Researcher: The target is an Apple domain-containing protein from Penicillium brevicompactum, and the binder is a minibinder of 83 residues. These are the two sequences.
Target: MPSIYASVFLATALALSGAQASSECYQSVHNSTMGFFSGAAFSFSYEVQTAADCLNWCGSLEKCQAWLYVGTECDLYRTAPLSVAEIPGFTLGACV
Starting design: GGDDEDEESILREIRRLAREGKLTPRLLLKLVKKYLREKGVDFDDLSSADKKKVGLFFYKENVGGYNLFSEEELIAAIDADAQ

Predicted structure:
């Protein structure tokens, strides 16, 4: 019966929701914002040319939940910031 | 948050003192604490890493061009203040 019109495909894709929520916080960009964290970054570089590069680096790492960018310094964190402040020159990627 | 005019006044004072050659690591740190207080942030509650990050940011933005003191001297002042 491959040619009949009565073939109904109910292709219900299961929504995968849990991992998406935790993996998306680094994409929430806050300009002119510094985050303050409970500890040191787990990884950092002083040679990151743009905030977008910092974001993409965080996104490539499963454990990265937030990032902070200033000048050419990119700092990566396993946690959300404890607090934030508006400080020109910083860019923060996190759920706040 | 604090009053934007108060925060801008603090930045102007940092820049004026730097231009006049009167800024020291301890004085810069005092003004950074005042600036953060206007933002609702207590510098003394920050982690050591964040103290140095915010301190060095203000140094690079306002002081580095005048060669009044080094980044290492600022870090030493931050560490001494934390004692």
């Amino acid at each position: 019966m491959p040619s009949i019109y009565a073939s109904v495909f109910l292709a219900t894709a299961l929504a995968l929701s849990g991992a998406q929520a935790s993996s998306e916080c680094y994409q929430s960009v806050h300009n002119s914002t510094m985050g303050f964290f409970s500890g040191a970054a787990f990884s950092f570089s002083y040679e990151v040319q743009t905030a977008a590069d910092c974001l993409n680096w965080c996104g490539s790492l499963e454990k990265c939940q937030a990032w902070l960018y200033v000048g050419t310094e990119c700092d990566l964190y396993r946690t959300a910031p404890l607090s934030v402040a508006e400080i020109p020159g910083f860019t923060l990627g996190a759920c706040v | 948050g604090g009053d934007d005019e108060d925060e801008e006044s603090i930045l102007r004072e940092i820049r004026r003192l730097a231009r006049e050659g009167k800024l020291t690591p301890r004085l810069l740190l005092k003004l950074v604490k005042k600036y953060l207080r206007e933002k609702g942030v207590d510098f003394d509650d920050l982690s050591s890493a964040d103290k140095k990050k915010v301190g060095l940011f203000f140094y690079k933005e306002n002081v580095g061009g005048y060669n009044l003191f080094s980044e290492e001297e600022l870090i030493a002042a931050i560490d001494a203040d934390a004692q």
How does the starting design sit on the target?

Modeller: Mostly through its third helix, with help from the end of helix 2 and the loop between them. In helix 3, the binder's K53 lies against the target's M34, L68 and F90 and forms a salt bridge with D75. One side of it, D50 touches F36 and hydrogen-bonds to the backbone of F37, while A49 rests on A40 and V54 on M34. F57 reaches V70, I87, G89 and F90. From the loop, V41 and L46 both cover F36. In helix 2, K39 sits on A85 and E86 and hydrogen-bonds to E86's backbone. All of this is computed, not measured: a model predicts each complex and judges how binding changes, so real binding remains unknown.

Researcher: Does K53R, in helix 3, reduce how well the binder holds onto the target?

Modeller: Yes, the predicted hold is greatly reduced, so the working design keeps K53. The lysine had both nonpolar neighbors (M34, L68, F90) and a charge partner in D75. The arginine has no reliably predicted placement. Since both residues are positively charged, charge alone evidently isn't enough; arginine's bulkier head may suit this spot poorly.

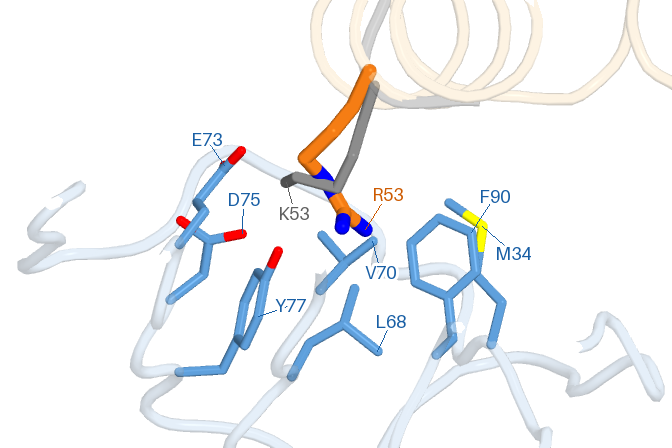
K53R, with the old side chain in gray, the new one in orange and target residues including M34, L68, D75 and F90 in blue; the variant is laid onto the earlier design's pose. These views use one predicted model apiece and draw its polar contacts as dashes; only those that persist from model to model count as bonds in the text.

Researcher: What does the variant pairing A49P with D50N, neighbors in helix 3, do to affinity for the target?

Modeller: It lowers predicted affinity by a wide margin, and neither mutation is kept. P49 loses A49's contact with A40. N50 still touches F36 but no longer bonds to F37's backbone. Proline also tends to disturb helices, and asparagine lacks aspartate's charge. Either could contribute, but the pair can't say which matters more.

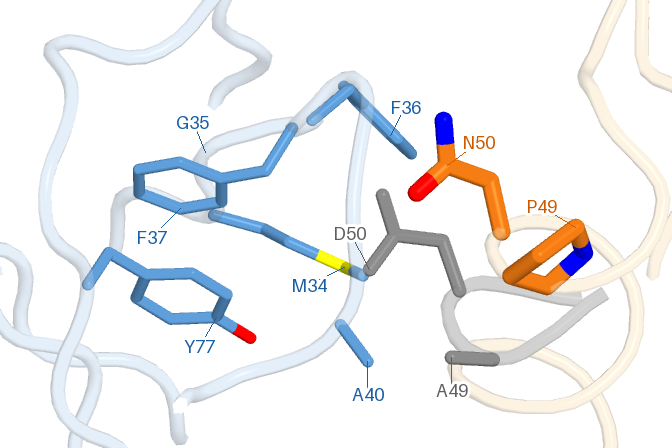
A49P and D50N beside the target's F36, F37 and A40.

Researcher: How would Y35F, in helix 2, change the binder's engagement with the target?

Modeller: It is predicted to weaken engagement severely, so Y35 stays. The mutation removes only the tyrosine's hydroxyl. Y35 grazes E86 and P88 at the edge of the interface; F35 grazes I87 instead. Such slight contacts don't explain so large a loss.

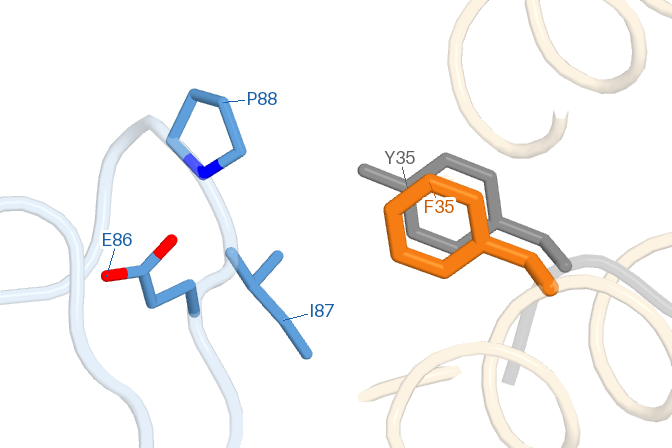
Y35F near the target's E86, I87 and P88.

Researcher: Is N62H, further along helix 3, harmful or helpful?

Modeller: Helpful, according to the prediction, and plainly so: H62 joins the working design. Yet neither the asparagine nor the histidine has a steady contact with the target, and no other contact shifts. The interface gives no reason for the gain.

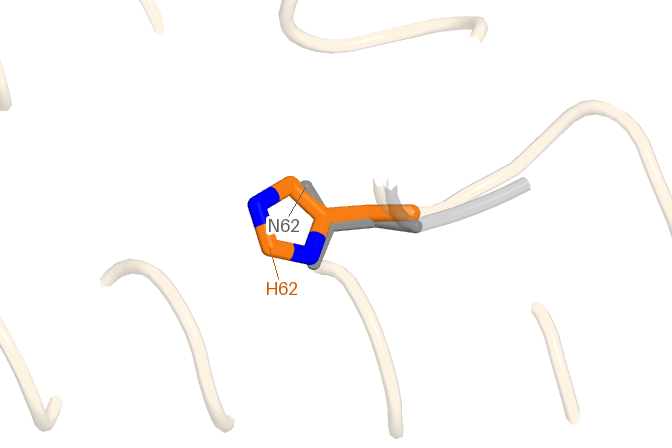
N62H, with no target residue close enough to be drawn.

Researcher: Back at position 50, does D50L on its own reduce how well the binder holds on?

Modeller: Yes, the model expects a much weaker hold, and the working design retains D50. The aspartate touches F36 and hydrogen-bonds to F37's backbone. Leucine's side chain can't form hydrogen bonds, and its position here isn't predicted with confidence. Losing that polar link probably costs more than extra nonpolar bulk can return.

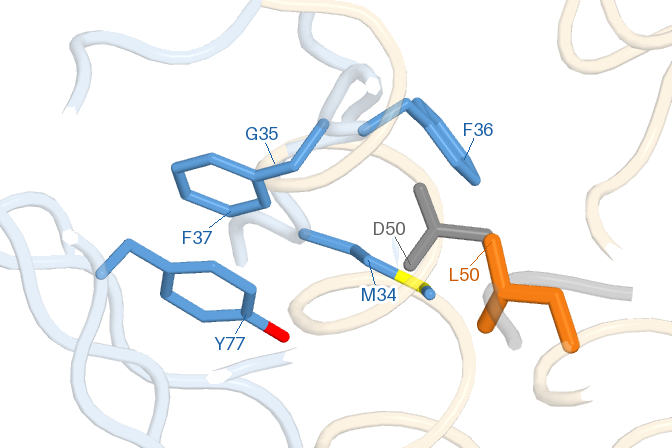
D50L by the target's M34, F36 and F37, with the variant laid onto the earlier design's pose.

Researcher: What does F57L, in helix 3, do to affinity for the target?

Modeller: It cuts predicted affinity heavily, so F57 remains. The phenylalanine spreads over V70, I87, G89 and F90, whereas the leucine keeps only F90. Both are nonpolar, so the likelier problem is the loss of a broad, flat aromatic ring.

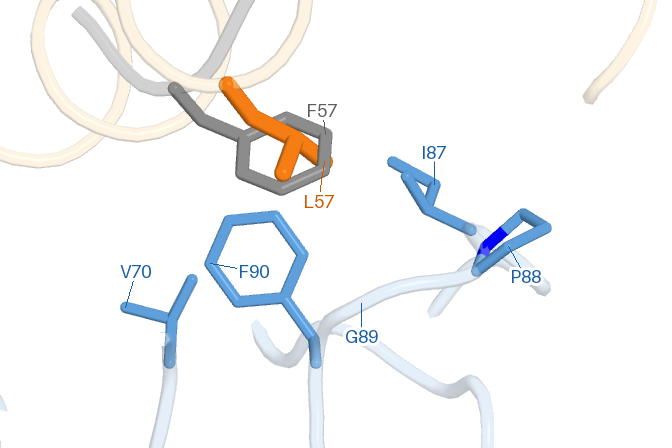
F57L among the target's V70, I87, G89 and F90.

Researcher: How would F57K, a long charged side chain at that same position, change engagement?

Modeller: Engagement is again predicted to be far weaker, and the mutation is dropped. K57 does hold V70 and F90 and gains a hydrogen bond to P88's backbone, and D50 picks up M34. But contact with I87 and G89 goes. The new bond seemingly can't make up for the missing ring.

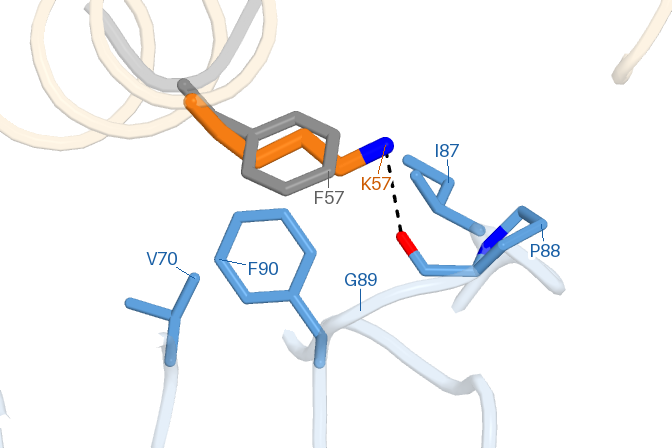
F57K facing the target's V70, P88, G89 and F90.

Researcher: Is the variant combining L23I, in the loop before helix 2, with F57H harmful or helpful?

Modeller: Helpful in the model's view, by a plain margin, and both mutations enter the working design. H57 keeps V70, G89 and F90, gives up I87, and hydrogen-bonds to P88's backbone. Histidine is both aromatic and polar, which may suit a site offering nonpolar surface beside exposed backbone. Elsewhere D50 gains M34, while K39 loses its packing against E86 but keeps the backbone bond there. Residue 23 has no steady target contact before or after, though its share of the gain isn't isolated.

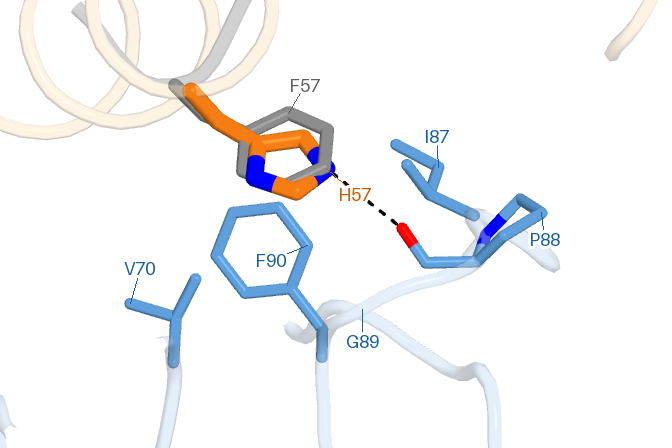
F57H beside the target's V70, P88, G89 and F90.

Researcher: Does E7D, in helix 1, reduce how well the working design holds on?

Modeller: No, the predicted hold is about the same, and E7 stays. This swap keeps the negative charge and shortens the side chain by one carbon, at a position with no steady target contact. K39 is modelled a little differently, trading its bond to E86's backbone for packing and a salt bridge with E86's side chain, with no clear net benefit.

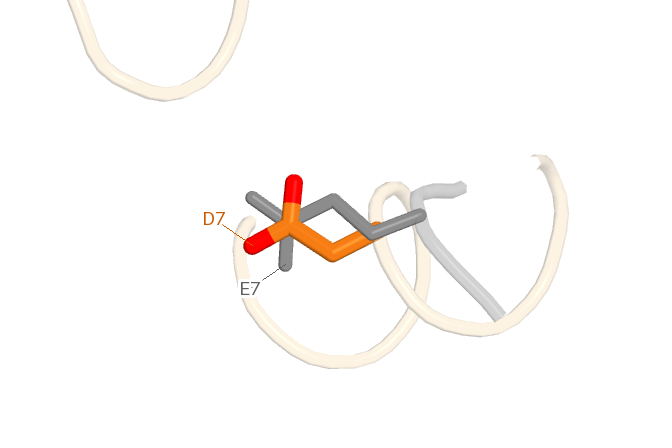
E7D, with no target residue near enough to be drawn.

Researcher: What does E38K in helix 2, together with F58L in helix 3, do to affinity?

Modeller: It raises predicted affinity plainly, and both mutations are carried forward. Neither K38 nor L58 has a steady target contact; F58 had only brushed I87. The visible change is next door to position 38, where K39 packs against E86 again. Adding positive charge near the target's acidic E86 might help, but the pair doesn't separate the two effects.

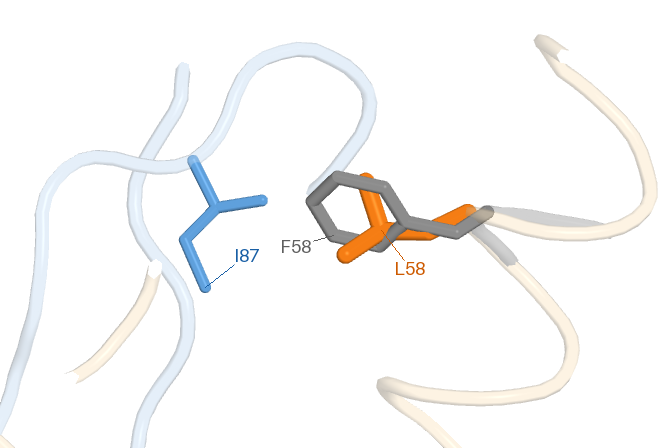
F58L near the target's I87.

Researcher: How would G2D at the flexible start, plus S9A in helix 1, change engagement?

Modeller: Engagement is predicted to stay essentially unchanged, so the working design is left as it is. None of the old or new side chains has a steady contact with the target, and the interface contacts stay put. That fits positions lying away from the binding surface.

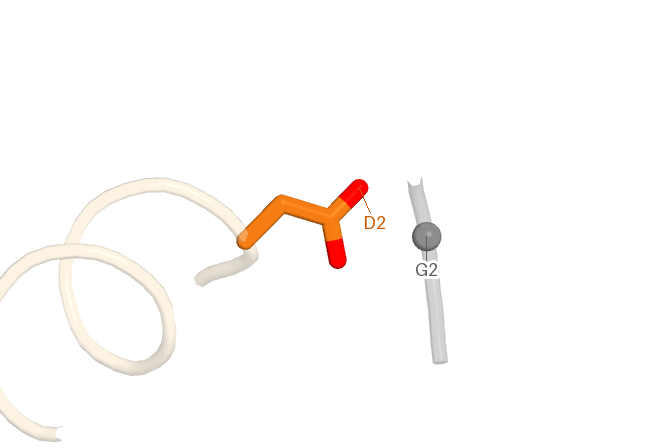
G2D, with the old binder laid onto the new pose and no target residue close enough to be drawn.

Researcher: Is L46R, in the loop, with A49L, in helix 3, harmful or helpful?

Modeller: Harmful, the model predicts, and by a large margin; neither is adopted. On paper the contacts look good: R46 still covers F36 and adds a hydrogen bond to S83, and L49 reaches A40, which A49 no longer steadily touches in the working design. However, K39 loses A85. A charged group in place of a nonpolar one beside F36 may be costly, but the mutations aren't tested apart.

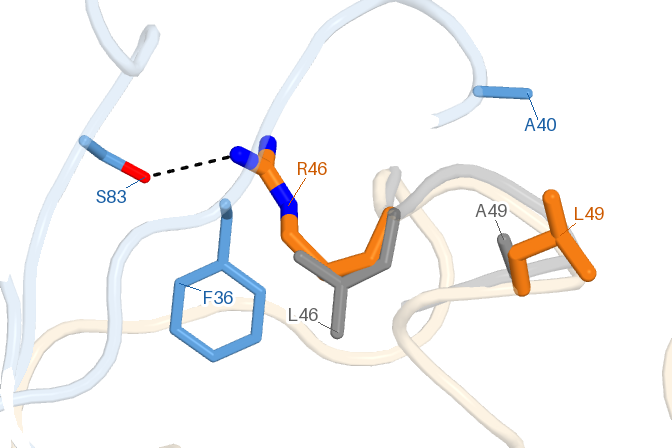
L46R and A49L with the target's F36, A40 and S83.

Researcher: Does Y35R with D50F reduce how well the binder holds on?

Modeller: Yes, the hold is expected to drop sharply, and both original residues stay. Y35 now grazes E86, I87 and P88, while D50 packs on M34 and F36 and bonds to F37's backbone. Neither replacement is placed with confidence. Phenylalanine, like leucine before it, can't supply a side-chain hydrogen bond at position 50, though R35 may share the blame.

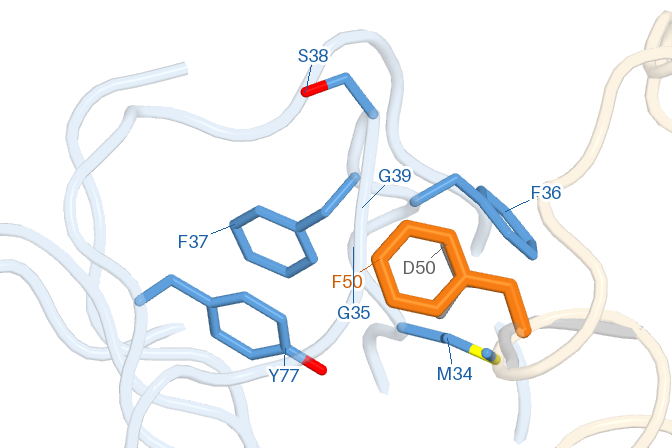
D50F by the target's M34, F36 and F37, with the variant laid onto the earlier design's pose.

Researcher: What does Y35G with D50N do to affinity?

Modeller: Predicted affinity falls a long way, leaving the working design unchanged. This time N50 does keep the bond to F37's backbone and the contact with F36, but it loses M34. G35, having no side chain, makes no steady contact, and K53 gains a salt bridge with E73. Keeping the bond at 50 therefore isn't sufficient in this pair; the loss of tyrosine's bulk is one possible reason.

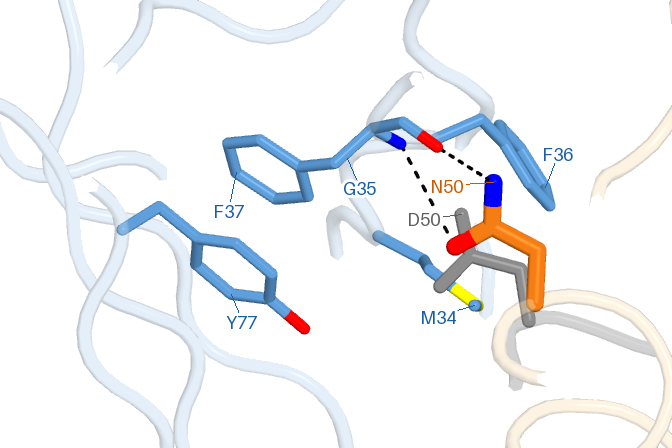
D50N near the target's M34, F36 and F37.

Researcher: How would Y35I with D50S change engagement?

Modeller: It weakens predicted engagement plainly, though less drastically than the other pairs at these two positions. The working design stands. S50 only skims M34, F36 and F37, and the bond to F37's backbone is gone; I35 has no steady contact. Serine is polar but short and uncharged, so it may reach too little. K53's added salt bridge with E73 doesn't rescue the pair.

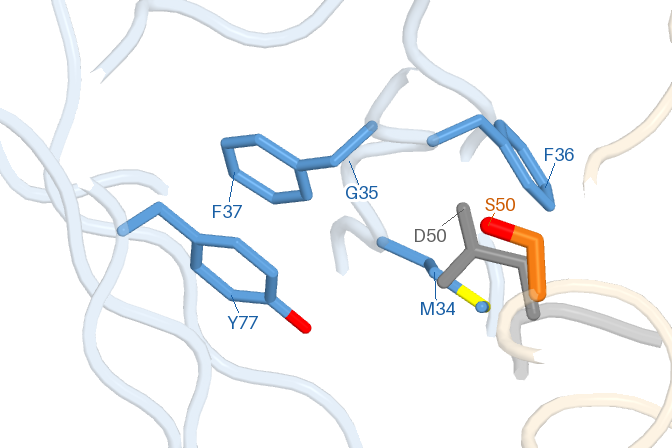
D50S beside the target's M34, F36 and F37.

Researcher: Is L46Q, in the loop, with V54Q, in helix 3, harmful or helpful?

Modeller: Harmful by prediction, and strongly, so L46 and V54 are retained. The leucine covers F36 and the valine covers M34; neither glutamine has a dependable modelled position. Putting polar side chains against nonpolar target residues is a likely cause, but the result belongs to the pair.

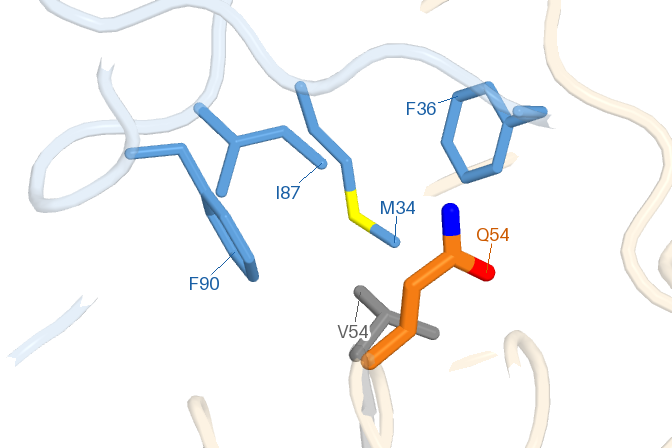
V54Q near the target's M34 and F90, with the variant laid onto the earlier design's pose.

Researcher: Does H57A reduce how well the binder holds on?

Modeller: Yes, the computed hold is much poorer, and H57 stays. Alanine keeps only F90, losing V70, G89 and the hydrogen bond to P88's backbone. It has neither a ring nor a polar group, so its small size probably leaves much of this site unfilled.

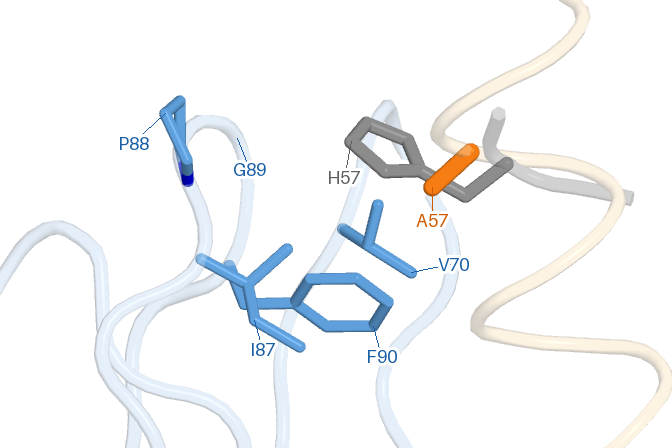
H57A among the target's V70, P88, G89 and F90.

Researcher: What does K39E in helix 2, with S47E in the loop, do to affinity?

Modeller: It reduces predicted affinity severely; neither mutation is accepted. K39 packs on A85, E86 and I87 and bonds to E86's backbone, while S47 merely skims F37. Neither glutamate has a settled position. A negative charge at 39 would probably be repelled by E86, although S47E's part is unknown.

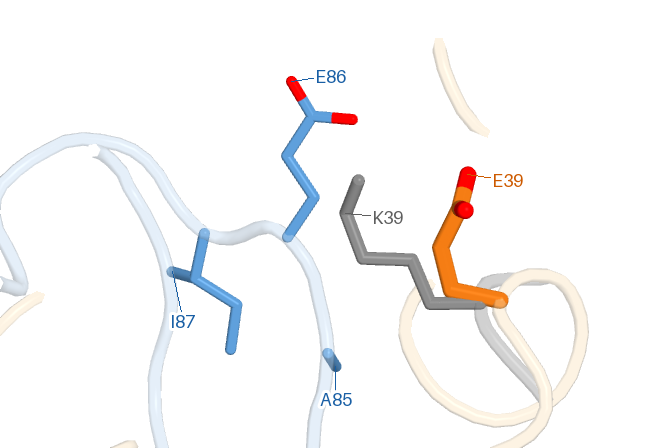
K39E by the target's A85, E86 and I87, with the variant laid onto the earlier design's pose.

Researcher: How would Y35W with K39F, both in helix 2, change engagement?

Modeller: Engagement is predicted to weaken greatly, and the working design keeps Y35 and K39. W35 packs more firmly than the tyrosine, on I87 and P88, and F39 covers the same two residues. But F39 loses A85, E86 and the backbone bond. More aromatic surface doesn't seem to replace lysine's polar link, though the mutations remain unseparated.

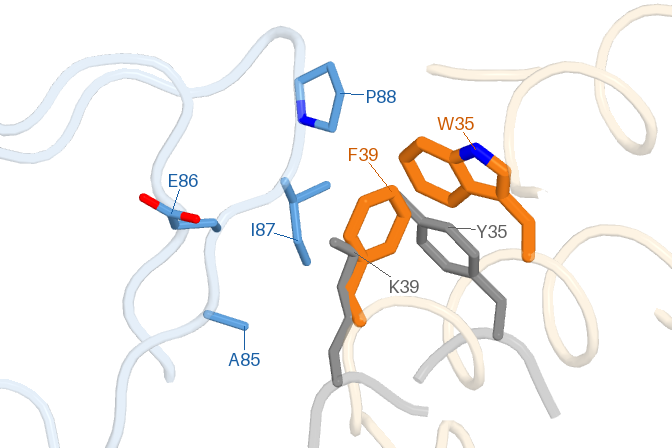
Y35W and K39F around the target's A85, E86, I87 and P88.

Researcher: Which design comes out best overall, and how does it differ from the start?

Modeller: The working design as it now stands, carrying L23I, E38K, F57H, F58L and N62H. It is predicted to bind far better than the start. Of the five, only H57 touches the target steadily.
Final design: GGDDEDEESILREIRRLAREGKITPRLLLKLVKKYLRKKGVDFDDLSSADKKKVGLHLYKEHVGGYNLFSEEELIAAIDADAQ

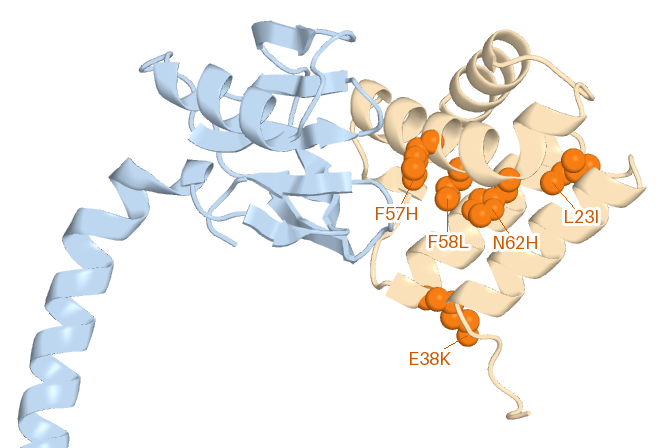
The whole final complex, with the target in pale blue, the binder in pale orange and the side chains that differ from the start as orange spheres.

Researcher: So what does this target want from a binder?

Modeller: The predictions favor a few well-matched anchors. Position 53 wants lysine, reaching D75 between M34, L68 and F90; even arginine, tested alone, does badly. Position 57 wants an aromatic ring against V70, G89 and F90, and histidine adds a bond to P88's backbone. Leucine, lysine and alanine each fail there alone.

Position 50 favors aspartate, bonded to F37's backbone. Leucine alone fails, and asparagine, phenylalanine and serine all sit in losing pairs. Position 39 favors lysine beside A85, E86 and I87, with glutamate and phenylalanine also failing only in pairs. Nonpolar side chains at 46 and 54 seem to suit F36 and M34, again on paired evidence. V41 also covers F36 but is never varied.

Y35 is best left alone: even the mild change to phenylalanine is costly, for reasons the contacts don't show. Changes at 49 appear only in losing pairs, so caution is sensible there.

What to avoid, then, is trading a polar anchor for a greasy one, putting charge or polarity against F36 and M34, or trusting a new contact to repay a lost one. Away from the interface there is more freedom, and N62H shows that a predicted gain can arise there without any visible contact to explain it.